The target was a bacterial ditrans,polycis-undecaprenyl-diphosphate synthase, the enzyme that builds the precursor of the lipid carrier used in cell-wall synthesis.

Target sequence: MSGNPLRHIAIIMDGNNRWAKQRGKPGPQGHKAGVEKIRDVMASCRRHQVEVLTLFAFSSENWQRPPLEVEALMTLFLGYLKREAKKLNKEGVRLRVIGRRDRFSAKIQKAIVKAESLAAVGDTTLVIAADYGGQWDIVNAAKQVAEKIQRGEMSLDDVDEAALGAGITMSDLPPPDLLIRTGGEHRISNFLLWQAAYSELYFSDLYWPDFGEEALDEAIEDFHQRQRRFGKTSEQVEQER

The starting design was a 74-residue minibinder: VSSRRLRYLLHALAEAFDDFDDYDDFDDDDEEFIDVLIDIFRDEARREGYPYSEVIRLLERRFPKFRKFFRRFR

Structure prediction before any mutation:
């Protein structure tokens, strides 16, 4: 057995704006192209029998944009996602949206709940991290532990990684095995800080709208090669060729 | 529309409408997302001093297939 199976891929989708700029196109068109790429990436995940695909919709670099533009892009993205939920349901894909919801309008919050209900079951789970922050996630989990202690349901001595981890987002799913970032930057940008503790990191220079099935297949192949080497010396790997 | 911010928002609206043939393609949820984008556009236009009726007429001219939708804002 050559290492851990590939159950969960997480991707920081970066480069939509730069993709549009290179083509002389408005920024929102880059985000539309990025949404359209999700289907290609999902198809690759399903071919590789990946159980969970998590996509980080708004990296920290988007938050440096004018607030009005971020709000419009987020609204546009969630509208596209709602329309895709119907297609996902027909394809056997479950949809979940993670992160804060309280900064969206009540109309958007209801649309998210409806999209999740339309795609509530499936062999594969697509997770969309919309207004998500890893530090926020950890603080929220810590509050849940603190509340249990206040209610007398847990003692301080009971607090460990498992107790805190039970309150972390996606604790009901396998942790990410492979974390990918597109767009050429080599950083985590406050994504999945707890969950990615043992993830392999893969950085692509491709902008997200260019990151298709072939690019994902390459990243998956690289993951498996790393797992084979992790379990064996270089000499052992060569002998098996 | 002369403002960079309003032009950006108009492009966002254009991308939102691009997946629909006309207003008859909207379900209730589609209307809610488009309403939010229009509210963002209207709020910025108000800050920049554009009259409400001028904003609605601009949108009707730019997206003529969706004129029935924009009548909701008159």
């Amino acid at each position: 057995m050559s290492g851990n199976p590939l159950r969960h891929i997480a991707i920081i989708m970066d480069g939509n704006n730069r993709w549009a700029k290179q083509r002389g196109k408005p920024g929102p068109q880059g985000h539309k192209a990025g949404v359209e790429k999700i289907r290609d990436v999902m198809a690759s995940c399903r071919r590789h029998q990946v159980e969970v695909l998590t996509l980080f919709a708004f990296s920290s670099e988007n938050w440096q944009r004018p607030p009005l533009e971020v709000e419009a892009l987020m609204t546009l993205f969630l509208g596209y996602l709602k329309r895709e939920a119907k297609k996902l349901n027909k394809e056997g894909v479950r949809l979940r949206v993670i992160g804060r919801r309280d900064r969206f309008s009540a109309k958007i919050q209801k649309a998210i709940v409806k999209a999740e209900s339309l795609a509530a079951v499936g062999d594969t789970t697509l997770v969309i991290a919309a207004d998500y922050g890893g530090q926020w996630d950890i603080v929220n989990a810590a509050k849940q532990v603190a509340e249990k202690i206040q209610r007398g349901e847990m003692s301080l001595d009971d607090v460990d990684e498992a107790a805190l981890g039970a309150g972390i987002t996606m604790s009901d799913l396998p942790p990410p095995d492979l974390l990918i970032r597109t767009g050429g930057e080599h950083r985590i940008s406050n994504f999945l800080l707890w969950q990615a503790a043992y993830s392999e990191l893969y950085f692509s220079d491709l902008y997200w709208p260019d990151f298709g099935e072939e690019a994902l297949d390459e990243a998956i192949e690289d993951f498996h090669q790393r797992q084979r080497r992790f379990g064996k010396t270089s000499e052992q790997v060569e002998q098996e060729r | 529309v002369s403002s960079r911010r309003l032009r950006y928002l108009l492009h966002a609206l254009a991308e939102a409408f691009d997946d629909f043939d006309d207003y008859d393609d909207f379900d209730d949820d589609d209307e809610e997302f488009i309403d939010v984008l229009i509210d963002i556009f209207r709020d910025e236009a108000r800050r920049e001093g554009y009259p409400y009726s001028e904003v609605i007429r601009l949108l009707e001219r730019r997206f003529p297939k969706f004129r029935k939708f924009f009548r909701r804002f008159r």

The site was mostly helical. It included a nonpolar stretch around target Pro28, Leu68, Ala72, Leu73 and Leu76, bordered by charged residues such as Lys32, Glu69, Lys82, Arg83 and Lys107. The binder met it with two helices and the loop between them.

All structures and binding changes described here were computational predictions, not experimental observations. Each mutant was built on the current lead, initially the starting design, and compared with it.

## D27G and L37Y

The D27G/L37Y mutant underperformed in silico by a wide margin. In the lead, binder Asp27 formed salt bridges from the loop to target Lys82 and Lys86, while Leu37 in helix 2 rested against target Ala72 and Thr75. Glycine removed a charge and tyrosine added bulk, but the mutant could not be placed reliably on the target, so its contacts were unknown.

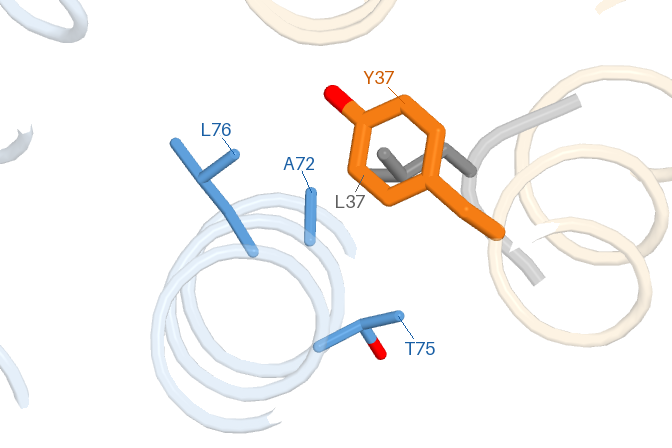
L37Y beside target Ala72, Thr75 and Leu76, with the old side chain gray, the new one orange and target residues blue. Throughout, dashed lines are the polar contacts of just the one model drawn; the text follows the consensus of the predictions, so the two can differ.

## Y8Q and D19W

Predicted affinity decreased sharply with Y8Q and D19W, both in helix 1. Binder Tyr8 had lain against target Pro28, Glu69 and Leu73, and Asp19 had paired with target Lys32 and Arg83. No dependable binding orientation emerged. Losing either the ring or the charge could have been responsible.

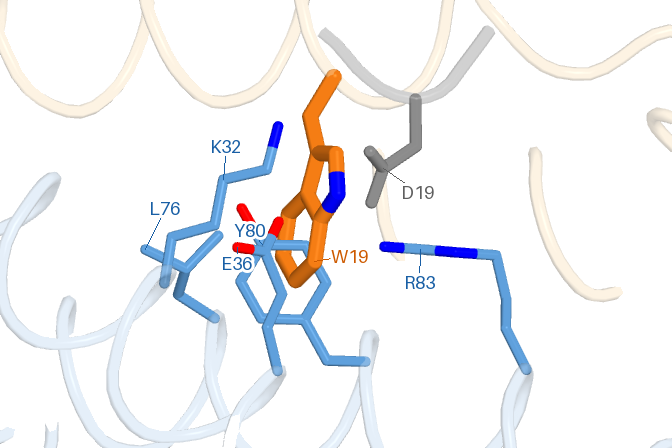
D19W, laid onto the earlier design's pose, near target Lys32, Glu36, Leu76, Tyr80 and Arg83.

## L37Y

On its own, L37Y was predicted to impair binding, and the mutant's placement was again uncertain. The space the leucine occupied beside target Ala72 and Thr75 was probably too tight for a rigid phenol ring. The loss was smaller than with D27G included, suggesting that the glycine had carried a cost of its own.

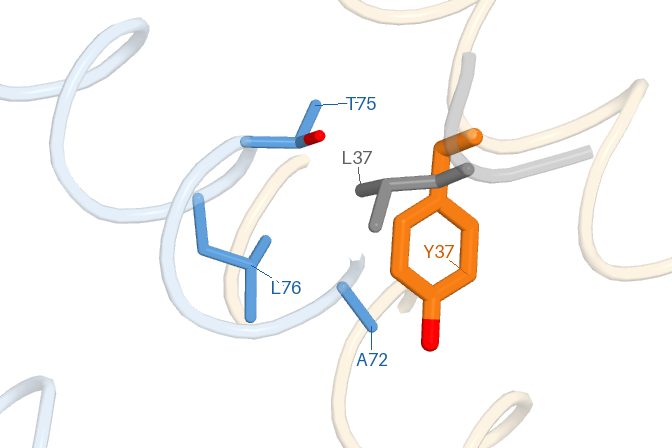
L37Y next to target Ala72, Thr75 and Leu76.

## H11E and A16G

Together, H11E and A16G in helix 1 lowered predicted affinity. Binder Glu11 still met target Pro26 and Pro28, as the histidine had. Ala16 had only grazed target Leu76, and Gly16 grazed Leu76 and Tyr80. Elsewhere, binder Leu9 lost target Leu68 and binder Phe33 lost target Ile108. Glycine may have destabilized the helix, or a carboxylate may have suited the prolines poorly.

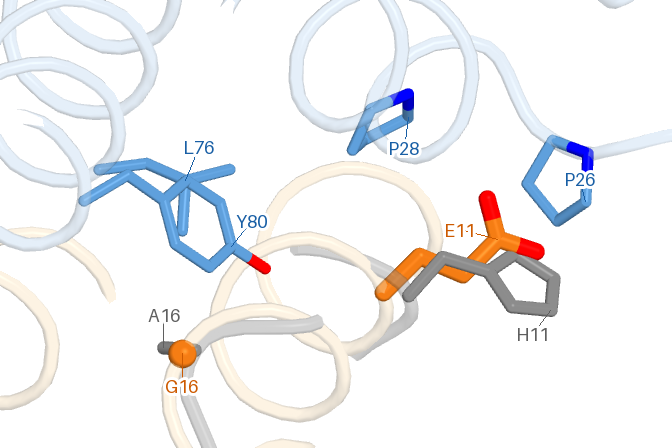
H11E and A16G with target Pro26, Pro28, Leu76 and Tyr80.

## H11E and D27E

The H11E/D27E mutant underperformed the current lead in silico. Binder Glu11 kept target Pro26 but lost Pro28. The longer acid at binder position 27 retained the salt bridge to target Lys86 and gave up Lys82, which binder Asp29 picked up. Binder Phe33 also gained target Thr75. The recurrence of H11E hinted that a flat ring covered the prolines better than an acid, though the mutation was not isolated.

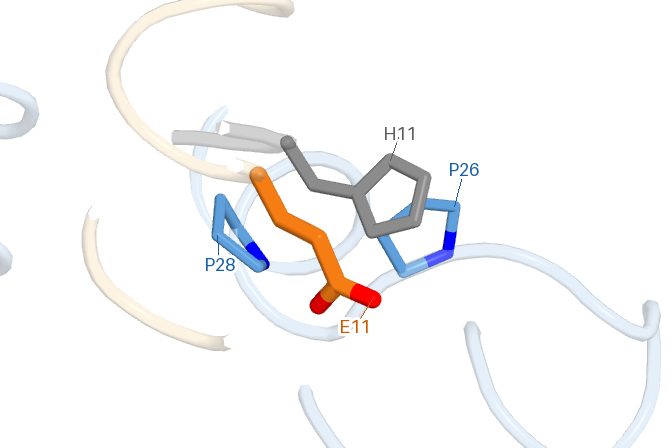
H11E beside target Pro26 and Pro28.

## E31K

E31K left predicted affinity essentially unchanged. Neither glutamate nor lysine at this helix 2 position made lasting contact with the target, which probably explained why reversing the charge mattered so little. The mutation was not kept.

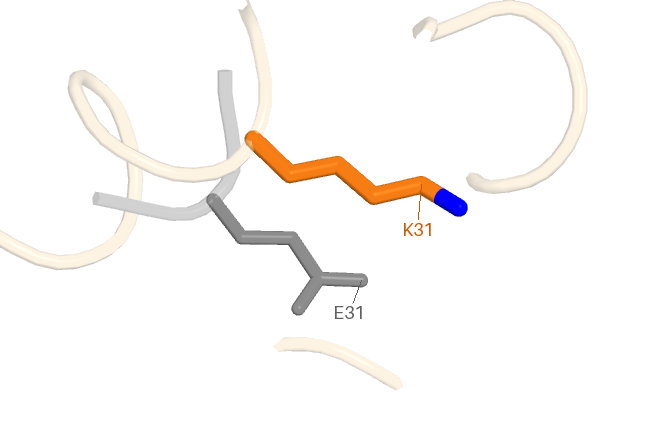
E31K, with no target residue close enough to be drawn.

## Y8N and F20W

Combining Y8N with F20W was predicted to impair binding severely. Binder Tyr8 had covered target Pro28, Glu69 and Leu73, and Phe20 in the loop had leaned on target Arg83. The mutant's position on the target was unresolved. As with Y8Q, a large loss accompanied a polar amide in place of the ring at position 8, although the bulkier tryptophan could also have contributed.

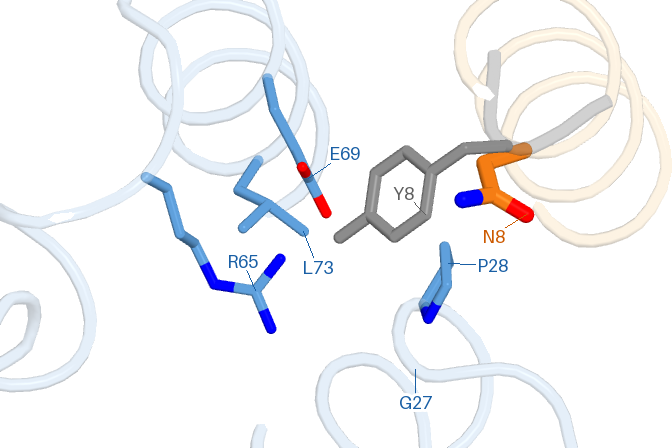
Y8N among target Gly27, Pro28, Arg65, Glu69 and Leu73.

## R5M and L9A

Predicted affinity fell with R5M and L9A in helix 1. Binder Met5 settled against target Leu68 and Glu69, where the arginine had only brushed Leu68. Ala9, however, lost the leucine's contact with Leu68, and binder Phe33 lost target Ile108. The methionine's new packing apparently did not make up for what was removed.

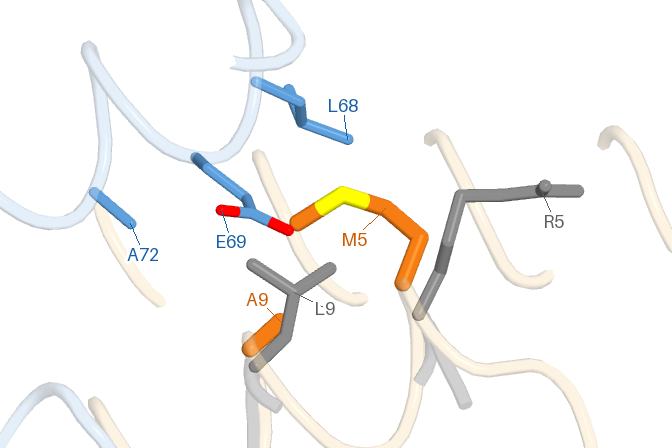
R5M and L9A near target Leu68, Glu69 and Ala72.

## Y8F

Y8F outperformed the starting design in silico and became the current lead. Binder Phe8 kept the tyrosine's contacts with target Pro28, Glu69 and Leu73, and binder Glu15 gained a backbone hydrogen bond with target Lys32. Only the hydroxyl had been removed, so the ring appeared to be the useful part. A partly buried hydroxyl may have cost more to strip of water than it returned.

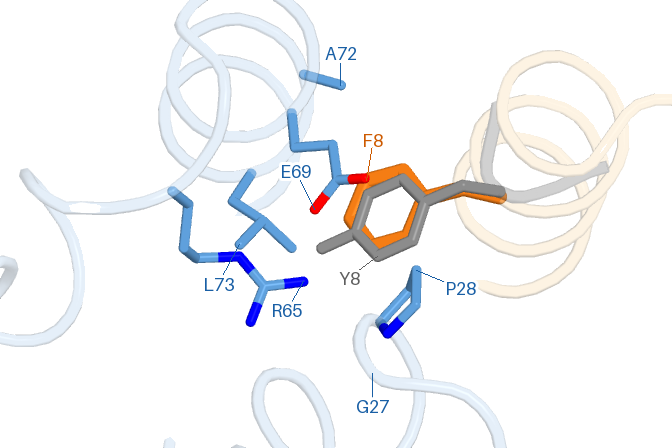
Y8F among target Gly27, Pro28, Arg65, Glu69, Ala72 and Leu73.

## A12S and F33Q

A12S with F33Q was predicted to impair binding. In helix 1, Ala12 had packed against target Pro28, whereas serine only skimmed Pro28, Ala72 and Leu76. In helix 2, Phe33 had spanned target Leu78, Gly79, Lys82, Ile108 and Ala111. Glutamine kept Gly79 and formed hydrogen bonds to target Arg83 and the Thr75 backbone, while binder Val36 lost Ile108. The new polar bonds seemed a poor exchange for nonpolar packing, though the two mutations could not be separated.

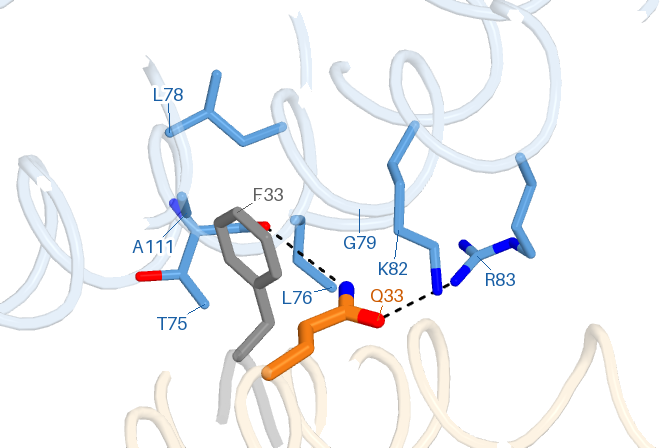
F33Q with target Thr75, Leu76, Leu78, Gly79, Lys82, Arg83 and Ala111.

## L37I

L37I performed on a par with the current lead in silico and was not retained. The isoleucine kept target Thr75 and traded Ala72 for Leu76, and binder Phe33 gained Thr75. Taken with L37Y, this suggested that the position accepted a leucine-sized aliphatic group more readily than a large ring.

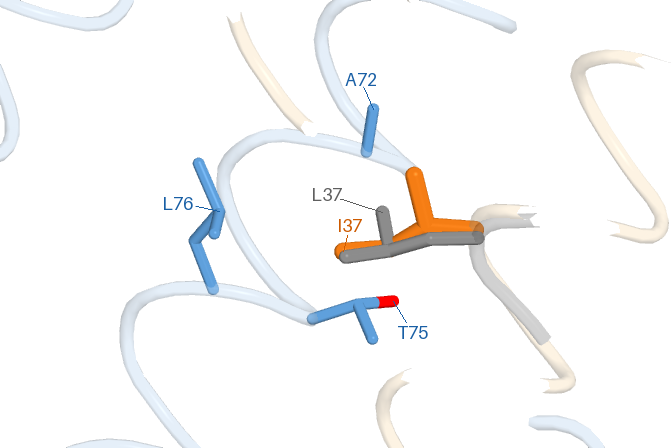
L37I beside target Ala72, Thr75 and Leu76.

## L9I and H11F

The L9I/H11F mutant underperformed in silico. Binder Ile9 still touched target Leu68, Phe11 still lay on target Pro26 and Pro28, and binder Glu15 gained a salt bridge to target Lys32. These contacts did not explain the decline. Isoleucine's lower helix propensity was one possibility, and another was that position 11 needed more than just a flat ring.

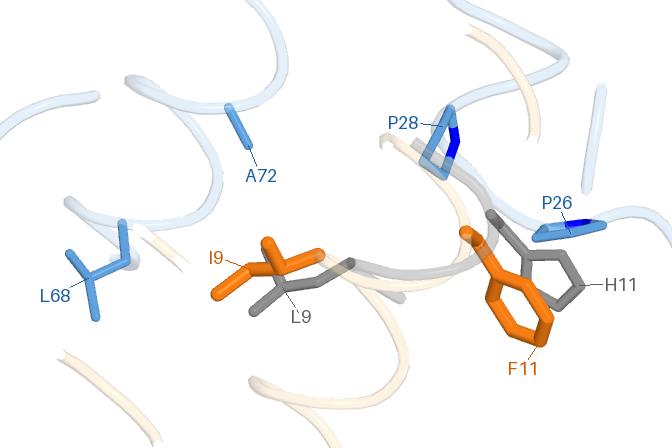
H11F and L9I with target Pro26, Pro28, Leu68 and Ala72.

## E32M and I40Q

E32M and I40Q, both in helix 2, had no clear net effect on predicted affinity. Binder residue 32 shifted from target Lys107 to Lys110 and Ala111. Binder Ile40 had packed against target Leu68 and Glu71; glutamine gave up Leu68, touched Glu71 and Ala72, and hydrogen-bonded to Glu71. Gains and losses may have cancelled, and neither mutation was kept.

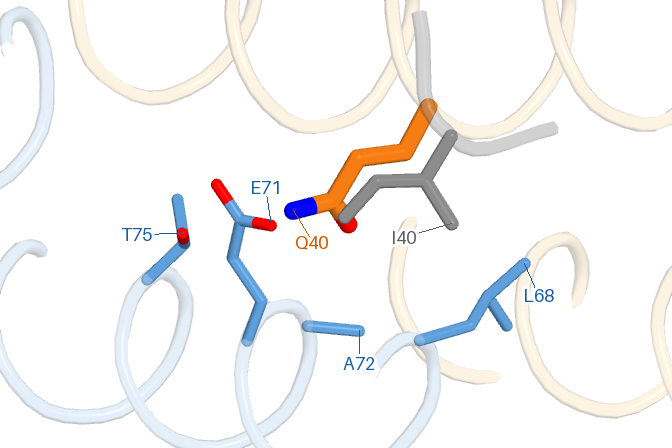
I40Q near target Leu68, Glu71, Ala72 and Thr75.

## A12V and D43K

Predicted affinity increased with A12V and D43K, and both joined Y8F in the current lead. Binder Val12 extended the alanine's contact with target Pro28 to Ala72 and Leu76, although binder Glu15 lost its backbone hydrogen bond with target Lys32. Position 43 in helix 2 had no persistent contact before or after. Fuller nonpolar packing by valine was the likelier explanation, consistent with the serine result, but a longer-range effect of the charge reversal remained possible.

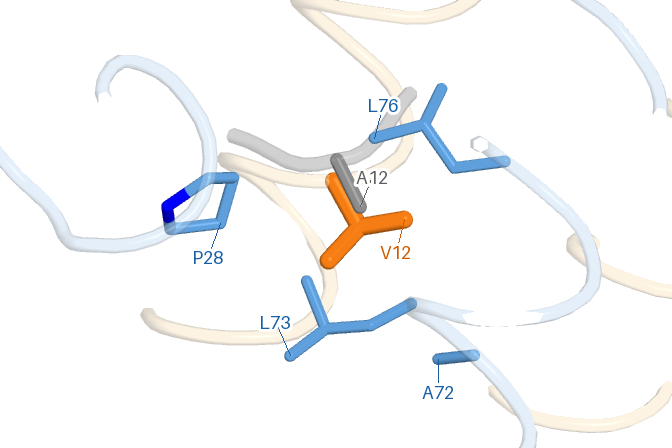
A12V against target Pro28, Ala72, Leu73 and Leu76.

## E15V and E44Q

E15V with E44Q was predicted to improve binding, and both were carried forward. In helix 1, Glu15 had touched target Pro28, Gln29 and Leu76 and made a backbone hydrogen bond with Tyr80. Valine packed against Pro28, Lys32 and Leu76, plausibly suiting this largely nonpolar spot better than a charge. Residue 44 in helix 2 remained at the fringe of target Leu68, but nearby binder Lys43 and Arg47 now rested on that leucine. Either mutation could have contributed.

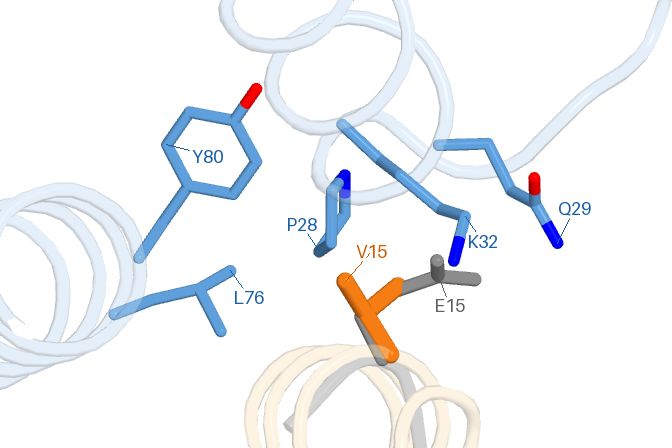
E15V with target Pro28, Gln29, Lys32, Leu76 and Tyr80.

## The final design and the target's preferences

The best design carried Y8F, A12V, E15V, D43K and E44Q. It far outperformed the starting design in silico, and its interface was predicted with confidence.

Final sequence: VSSRRLRFLLHVLAVAFDDFDDYDDFDDDDEEFIDVLIDIFRKQARREGYPYSEVIRLLERRFPKFRKFFRRFR

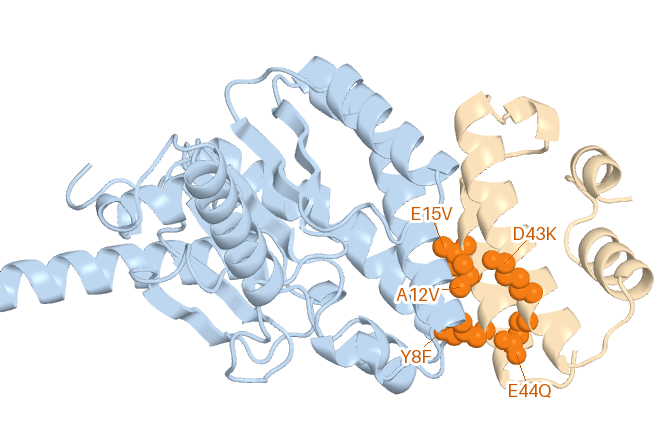
The whole final complex, with the target pale blue, the binder pale orange and side chains that differ from the start as orange spheres.

The predictions favored a nonpolar face on helix 1, centered on target Pro28. Binder position 8 did best with phenylalanine, the only gain traced to a single mutation. Valines at 12 and 15 extended that face to target Leu76. Leu9 and His11 seemed best left alone, though both were changed only in pairs.

On helix 2, the favored design kept Phe33 across the patch around target Leu78 and Ile108, with Val36 beside it and a medium aliphatic side chain at 37. Around this core, binder aspartates 18, 19, 27, 29, 30 and 35 matched the positive rim of target Lys32, Lys82, Arg83, Lys107 and Lys114. Position 31 tolerated either charge, and 32 and 40 tolerated a joint change.

The predictions disfavored tyrosine at 37. With less certainty, because the evidence came from double mutants, they also argued against polar replacements at 8, 12 and 33, glycine at 16, tryptophan at 19 or 20, and replacing Asp27.